The target was a YgiT family zinc finger protein, or possibly one domain of it. Its binding site spread across strands, loops and a helical stretch, mixing acidic side chains with hydrophobic patches. The binder was a 126-residue nanobody, numbered here sequentially rather than by an antibody scheme.

Target sequence: MKEQQIHWCDKCNKEVQFEEDKHFIERDETLTFKGETVTVIGAKIPVCHVCNNEITDEKLDTKIMQSAIKLWEEKTGKRFK

Starting nanobody: QVQLVESGGGLVQAGDSLRLSCAASGRLPGIYAFGWFRQALGKEREFVAVITGIDDSTYYTDSVKGRFTISRDNAKNTVYLQMNSLKPEDTAVYYCARLRFAAIDPEDVGGRVAYWGQGTQVTVSS

Folding the sequences together gives this model.
């Protein structure tokens, strides 16, 4: 049985149930680090299941950030930190 | 369950300093950036300052550069805005915000806010 989470949705002004394998959209997400832009292809963006507003989820957001940092290091030849 | 509570606002005279605090209801995750925005009466909410979660890089709107300093204390789950040399033009409701990502492009900051605080009033008299 998958762990249920509760996240706050600012648009709904309430807590909503969240399931990381259901409540996301996929899109290419462009992020800029230290003046260099990278694009994470097919990023899973957490959304509120009630209103589809974009929300935060640490697991999904961490995967996006880890991918972005890897792309940035490949592009620049530098360590991110 | 994410709650952001601002404090430290008040009425001060031009030239004074204030420190705003933003207490988070839980840990400050390093993958998110945190910022301060402000809204003067009759105006739209505008960006003031942001601090990234990954490397603590900071960015400021031009009108506050050199006067305001954003910082964070992860042990206290708190973000601060030190405001020096205050001017009447700084009068506004100041909002703490958590952004969706740690990556910061000043042009994108406003569109990335996921959660807002309730706001604290700062009034600067001449």
């Amino acid at each position: 049985m998958k762990e249920q989470q509760i996240h706050w949705c600012d648009k709904c002004n309430k807590e909503v149930q969240f399931e990381e394998d259901k409540h996301f959209i996929e899109r290419d997400e462009t992020l800029t680090f230290k003046g260099e832009t990278v694009t994470v292809i097919g990023a899973k963006i957490p959304v509120c299941h009630v209103c589809n507003n974009e929300i935060t989820d640490e697991k999904l957001d961490t995967k996006i950030m880890q991918s972005a940092i890897k792309l940035w290091e490949e592009k620049t030849g530098k360590r991110f930190k | 369950q994410v709650q952001l509570v601002e404090s430290g606002g008040g009425l001060v005279q031009a030239g004074d300093s204030l420190r705003l605090s933003c207490a988070a209801s839980g840990r400050l995750p390093g993958i998110y950036a945190f910022g301060w925005f402000r809204q003067a009466l009759g105006k739209e909410r505008e960006f003031v300052a942001v601090i990234t979660g990954i490397d603590d890089s900071t960015y400021y709107t031009d009108s506050v550069k050199g006067r305001f300093t954003i910082s964070r204390d992860n042990a206290k789950n708190t973000v601060y805005l030190q405001m020096n040399s205050l001017k009447p033009e700084d009068t506004a409701v100041y909002y703490c915000a958590r952004l969706r990502f740690a990556a910061i492009d000043p042009e994108d900051v406003g569109g990335r806010v996921a959660y807002w605080g309730q706001g604290t009033q700062v009034t600067v008299s001449s």

All structures and binding effects here were computed, not measured, and may be mistaken. Each round was compared with the incumbent, the best design up to that point. Swapped residues are always the binder's, and the residues they touch are the target's.

## Round 1

Y32→W in CDR1 came with R100→Y and A102→L in CDR3. Y32 had rested against target T56 and hydrogen-bonded to D61, R100 had a salt bridge to E54, and A102 grazed M65.

Predicted binding worsened sharply, and the starting design stayed. The variant could not be placed reliably, so lost polar pairings are only a guess at the cause.

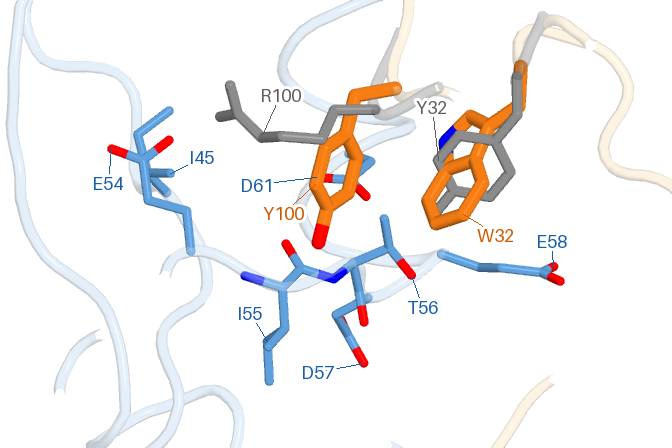
R100→Y and Y32→W, overlaid on the earlier pose near target E54, T56 and D61, with old side chains gray, new ones orange and target residues blue. In every panel, a dashed line is a polar contact in that particular model; a bond that most other predictions lack is treated as absent in the text.

## Round 2

F101→I and A102→W changed neighbors in CDR3. F101 had lain against target E29, L31, I64 and M65, while A102 only brushed M65.

The variant was predicted to keep roughly the incumbent's affinity and was not adopted. I101 hardly reached E29 and L31, but W102 covered F33, M65 and F80. Hydrophobic contact gained at one position may have offset that lost at the other.

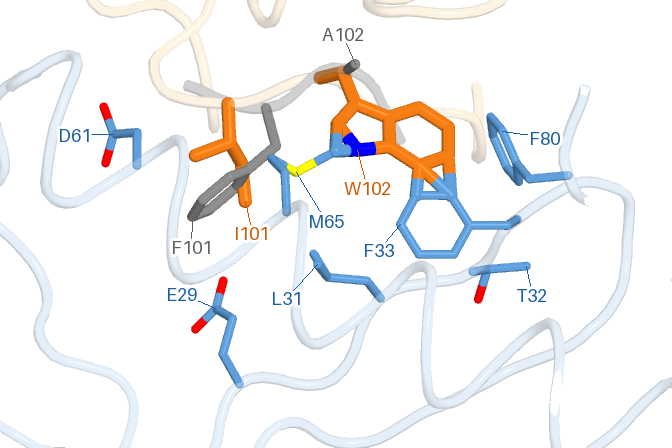
F101→I and A102→W among target L31, F33, M65 and F80.

## Round 3

D55→E in CDR2 was paired with A114→I in CDR3. D55 had leaned on target K34, and A114 had skimmed D10 and T56.

With these swaps, computed affinity rose greatly, and the variant became the incumbent. E55 formed a salt bridge with K34 and touched F33 and F80, while I114 settled against I55 and T56. Binder R100 also gained P46 and D61. Longer side chains probably closed gaps, though neither swap was isolated.

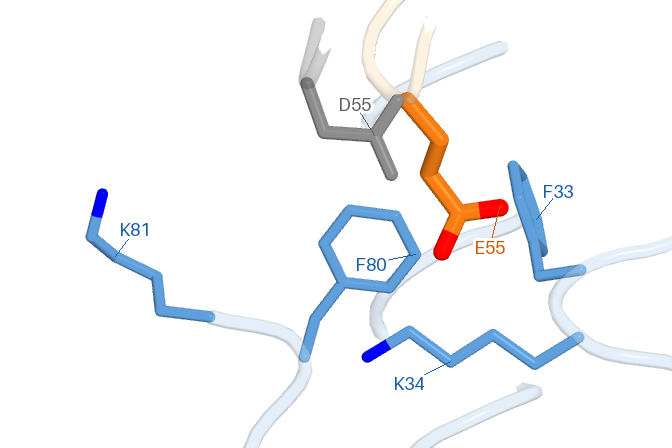
D55→E beside target F33, K34 and F80.

## Round 4

L28→I and P29→A in CDR1 accompanied A103→Y in CDR3. Only P29 had a steady contact in the incumbent, with target E58.

Edited this way, the nanobody was expected to bind more strongly, and it took over as incumbent, keeping E55 and I114. I28 made no lasting contact, A29 retained E58, and Y103 lay across T30 and T37. The backbones of binder A102 and I104 now hydrogen-bonded to target T32. The tyrosine may have steadied CDR3 along that strand, but the credit belongs to the set.

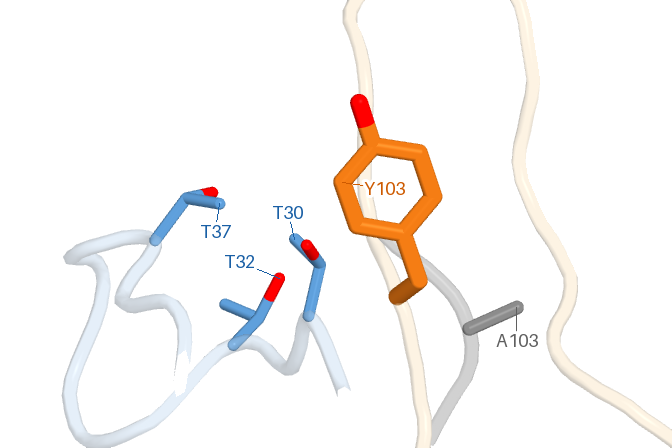
A103→Y by target T30, T32 and T37.

## Round 5

The swaps were R27→K, Y32→M and I54→W. Binder R27 had a salt bridge to target E58, Y32 held T56 and D61, and I54 sat against F33, M65 and F80.

The computed call was much weaker binding, so the incumbent stood. K27 let go of E58, M32 kept only T56, and W54 lost F33. Lysine's shorter reach and methionine's lack of a hydroxyl could explain the missing acidic partners.

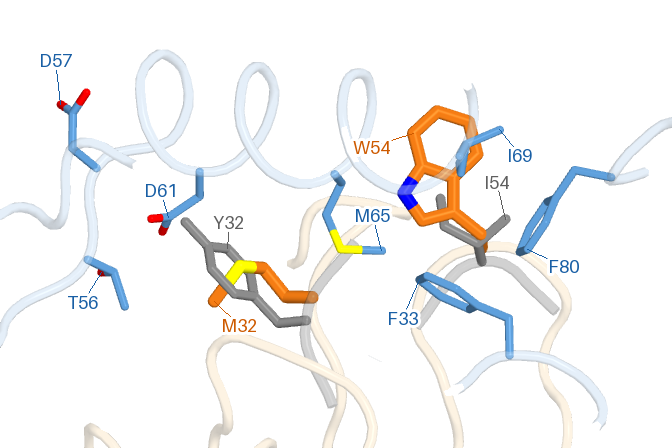
I54→W and Y32→M near target F33, T56, D61, M65 and F80.

## Round 6

This round combined Y32→P, I54→L and R100→Y. Y32 had hydrogen-bonded to target D61, I54 had met the F33 patch, and R100 had bridged to E54 and D61.

The upshot was far poorer predicted binding, and the variant was dropped. No dependable pose emerged. Removing both a hydroxyl and a positive charge from around D61 is a plausible cause.

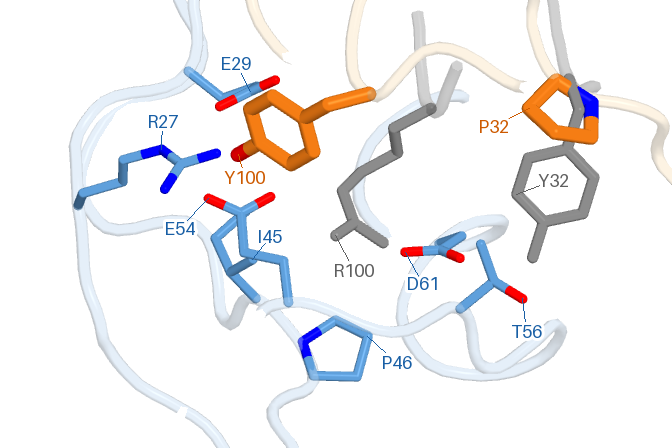
R100→Y and Y32→P, superimposed on the earlier pose near target E54, T56 and D61.

## Round 7

Y32→R was joined by Y115→P in CDR3. Both tyrosines had touched target T56. Y32 also held D61, while Y115 lay against W8 and D10 and hydrogen-bonded to W8 and T56.

Modelled binding deteriorated badly, leaving the incumbent in place. The complex was too uncertain to read. Arginine might seem suited to D61, but any benefit could have been masked by proline, which lacks both tyrosine's aromatic ring and a backbone NH.

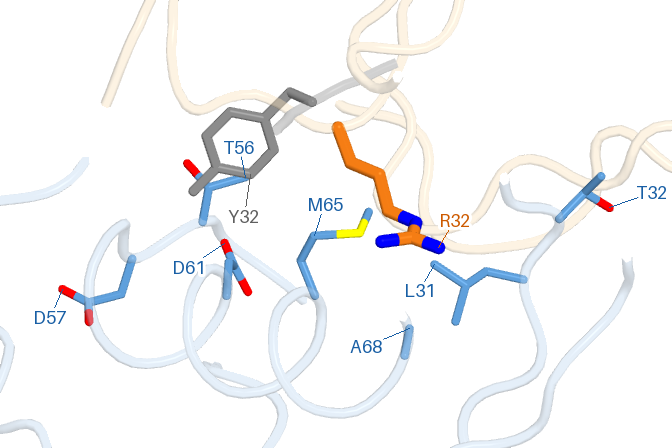
Y32→R, laid onto the earlier pose beside target T56, D57 and D61.

## Round 8

Y32→E came with F101→Y. Y32 had engaged target T56 and D61, and F101 had nestled among L31, D61, I64 and M65.

This variant was predicted to lose much of its affinity and was set aside. E32 had no stable partner, perhaps repelled by D61. Y101 hydrogen-bonded to E29 but left D61 and M65, and binder Y103 came off T30 and T37.

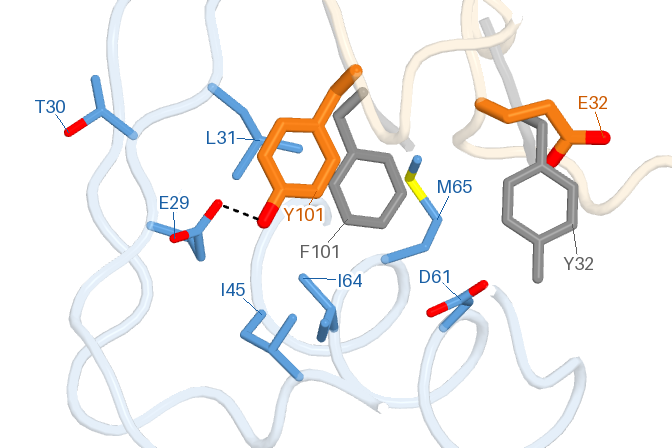
F101→Y and Y32→E near target E29, L31, D61 and M65.

## Round 9

I104→D and I114→L both fell in CDR3. I104 had met target T32 through packing and a backbone hydrogen bond, and I114 had spanned E54, I55 and T56.

Affinity was expected to decrease, so neither swap was kept. D104 disengaged, L114 retained only E54, and binder A102 lost its bond to T32. Isoleucine's branching close to the backbone may suit both spots.

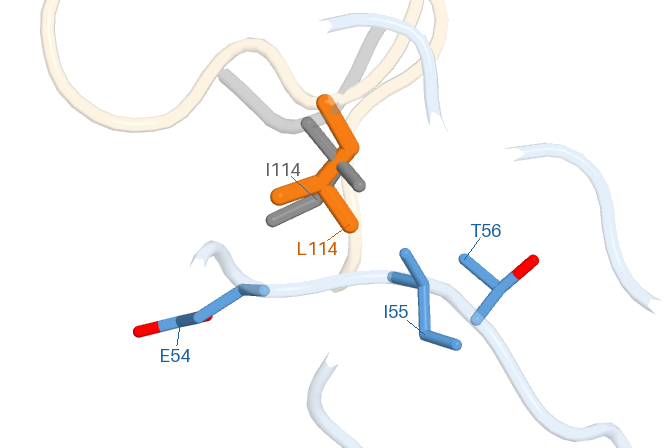
I114→L against target E54, I55 and T56.

## Round 10

I54→R was tried with F101→Y. I54 had contacted target F33, M65 and F80, and F101 had contacted L31, D61, I64 and M65.

So edited, the binder was predicted to hold less strongly, and the incumbent remained. R54 merely brushed I69 and F80, as might be expected of a charge at a hydrophobic patch. Y101 again bonded to E29, this time keeping M65 but not D61.

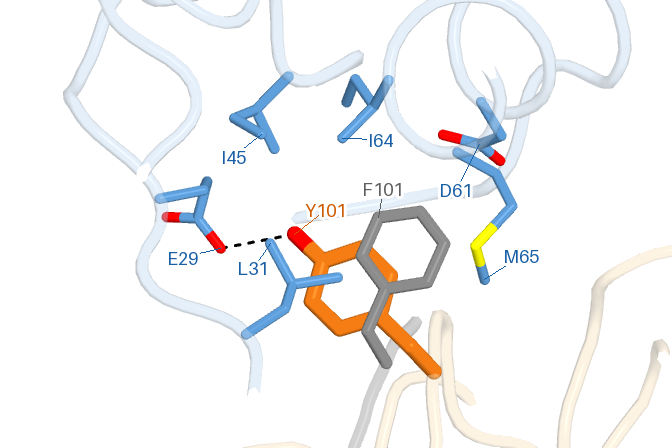
F101→Y among target E29, L31, I64 and M65.

## Round 11

A29→G, E55→D and Y115→G each shortened a side chain. A29 had touched target E58, E55 had met F33 and K34, and Y115 had covered W8, D10 and T56.

The prediction was greatly weakened binding, and the swaps were discarded. G29 lost E58, D55 touched only F80, and G115 scarcely reached D10. The glycines probably cost both contact surface and loop rigidity.

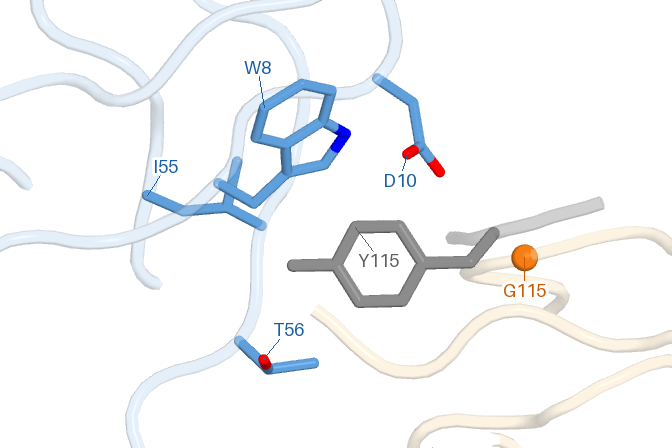
Y115→G beside target W8, D10 and T56.

## Round 12

F101→W, R112→T and Y115→F were all in CDR3. F101 had occupied the target's L31 and M65 patch, R112 had a salt bridge to E54, and Y115 had hydrogen-bonded to W8 and T56.

Here the model had the variant binding much worse, so nothing carried forward. W101 bonded to E29 but lost D61 and M65, and T112 touched E54 without a charge to pair. F115 kept W8 and D10 but lost T56 and the hydrogen bonds, suggesting a role for the hydroxyl.

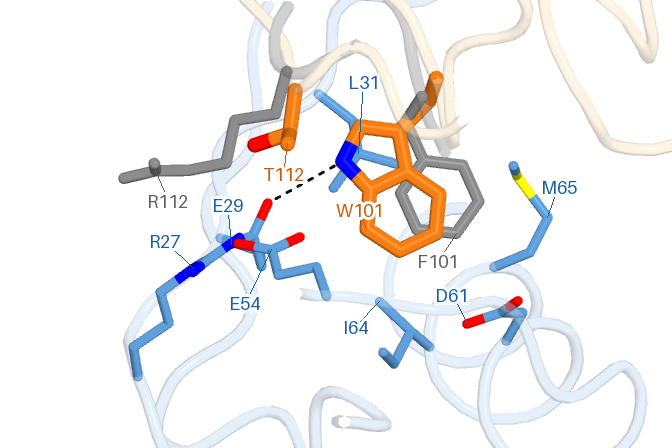
F101→W and R112→T near target E29, L31, E54 and M65.

## Round 13

R100→H was paired with A102→Y. R100 had salt bridges to target E54 and D61 and a hydrogen bond to the I55 backbone. A102 had paired backbone to backbone with T32.

Predicted binding fell steeply, and the incumbent held. H100 still touched E54 and D61 but bridged to neither, consistent with a shorter, mostly neutral side chain. Y102 exchanged the T32 bond for contact with E29, L31 and I64.

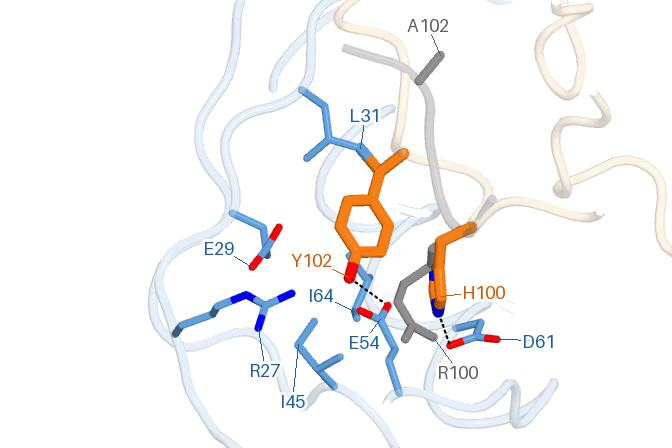
R100→H and A102→Y near target E29, L31, E54 and D61.

## Round 14

F101→N came with A102→L. F101 had lain against target L31, D61, I64 and M65, next to A102's backbone bond with T32.

The variant was computed to lose affinity and was not retained. N101 hydrogen-bonded to E29 but gave up D61, I64 and M65. L102 only grazed L31 and T32, and binder I104 also left T32. A polar bond apparently did not make up for these losses.

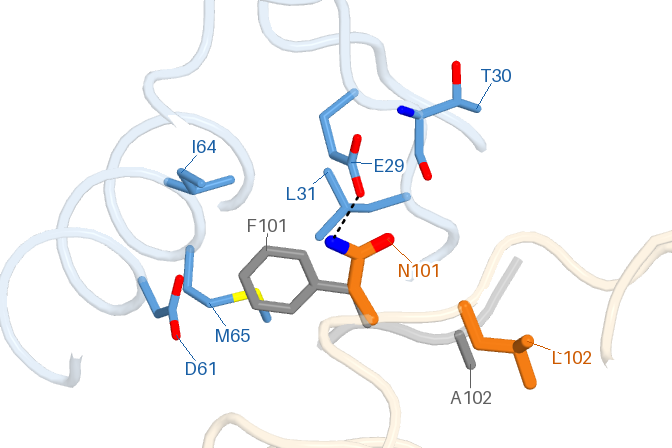
F101→N and A102→L by target E29, L31, I64 and M65.

## Round 15

The swaps were E55→D, A102→S and Y103→T. E55 had touched target F33 and bonded to the K34 backbone, A102 had bonded to T32, and Y103 had covered T30 and T37.

With these, affinity was expected to drop, and the incumbent stayed. D55 kept only packing against K34, while S102 and T103 made glancing contact with the strand. Aspartate and threonine may simply have been too short.

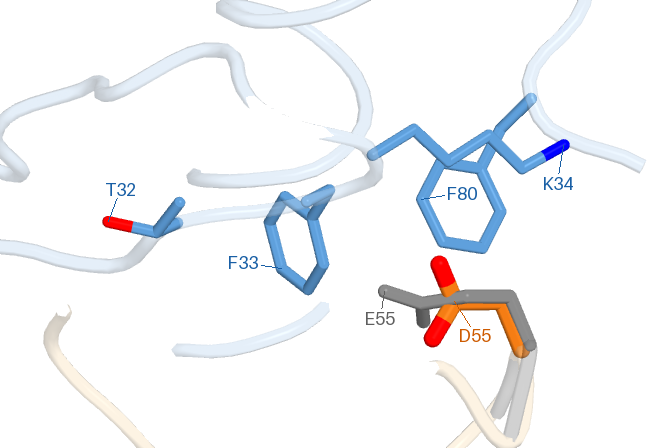
E55→D beside target F33, K34 and F80.

## Round 16

I31→L in CDR1 joined E55→D and A102→S. I31 had rested on target D61, T62 and M65, E55 on F33 and K34, and A102 had bonded to T32.

This binder was predicted to hold far less strongly and was passed over. L31 of the binder lost target T62, and D55 again missed F33. S102 still bonded to the T32 backbone, but binder I104 did not. These modest changes do not readily explain so large a fall.

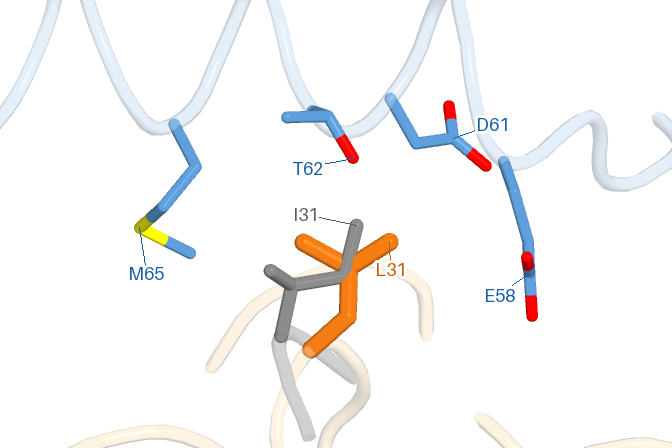
I31→L against target D61, T62 and M65.

## Round 17

I31→R was combined with A102→L. I31 had sat against target D61, T62 and M65, and A102 had paired with the T32 backbone.

The computed verdict was much weaker binding, so the incumbent stood. R31 touched only M65 and formed no salt bridge with nearby E58 or D61. L102 and binder I104 again lost their T32 bonds. Both replacements probably fitted poorly, whatever the charge offered.

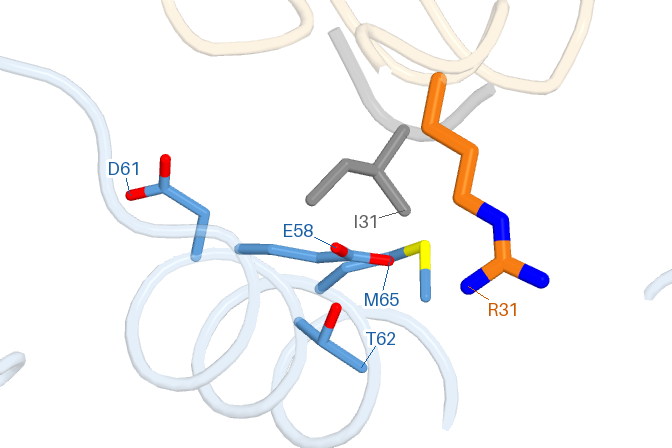
I31→R near target E58, D61, T62 and M65.

## The best design and what the target wants

The best design came from round 4 and carried L28→I, P29→A, D55→E, A103→Y and A114→I. It was predicted to bind far better than the start, with a confidently modelled interface.

Final nanobody: QVQLVESGGGLVQAGDSLRLSCAASGRIAGIYAFGWFRQALGKEREFVAVITGIEDSTYYTDSVKGRFTISRDNAKNTVYLQMNSLKPEDTAVYYCARLRFAYIDPEDVGGRVIYWGQGTQVTVSS

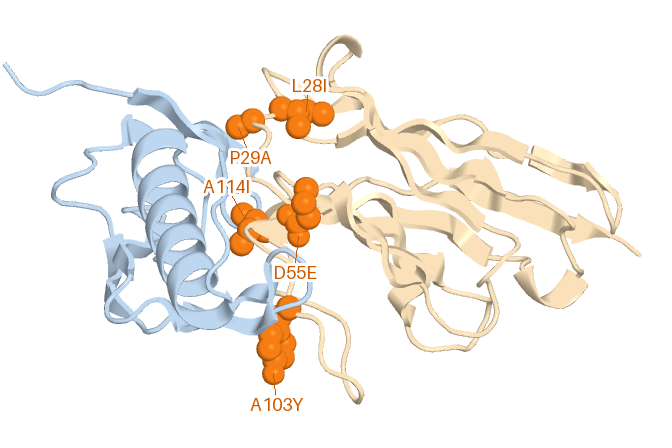
The whole final complex, target pale blue and binder pale orange, with side chains that differ from the start as orange spheres.

Every round changed several residues, so preferences at single positions are inferences. At the target's acidic residues, the predictions favored binder R27 facing E58, R100 between E54 and D61, and R112 by E54. They also favored tyrosines at 32 and 115, offering rings and hydrogen bonds around target T56 and D61.

The hydrophobic surfaces suited binder I31 on the helix, I54 by target F33 and F80, and I114 against target I55 and T56. F101 suited the patch at target L31, I64 and M65, although I101 with W102 did about as well in the starting design. Glutamate at 55 reached both F33 and K34, which aspartate never did. Along the target's T32 strand, the predictions favored a small A102, an aromatic Y103 and I104, with their backbone hydrogen bonds intact.

They argued against replacing Y32 or R100, stripping Y115, placing charges at binder positions 31, 54 or 104, and trading hydrophobic contact at 101 for a hydrogen bond to target E29.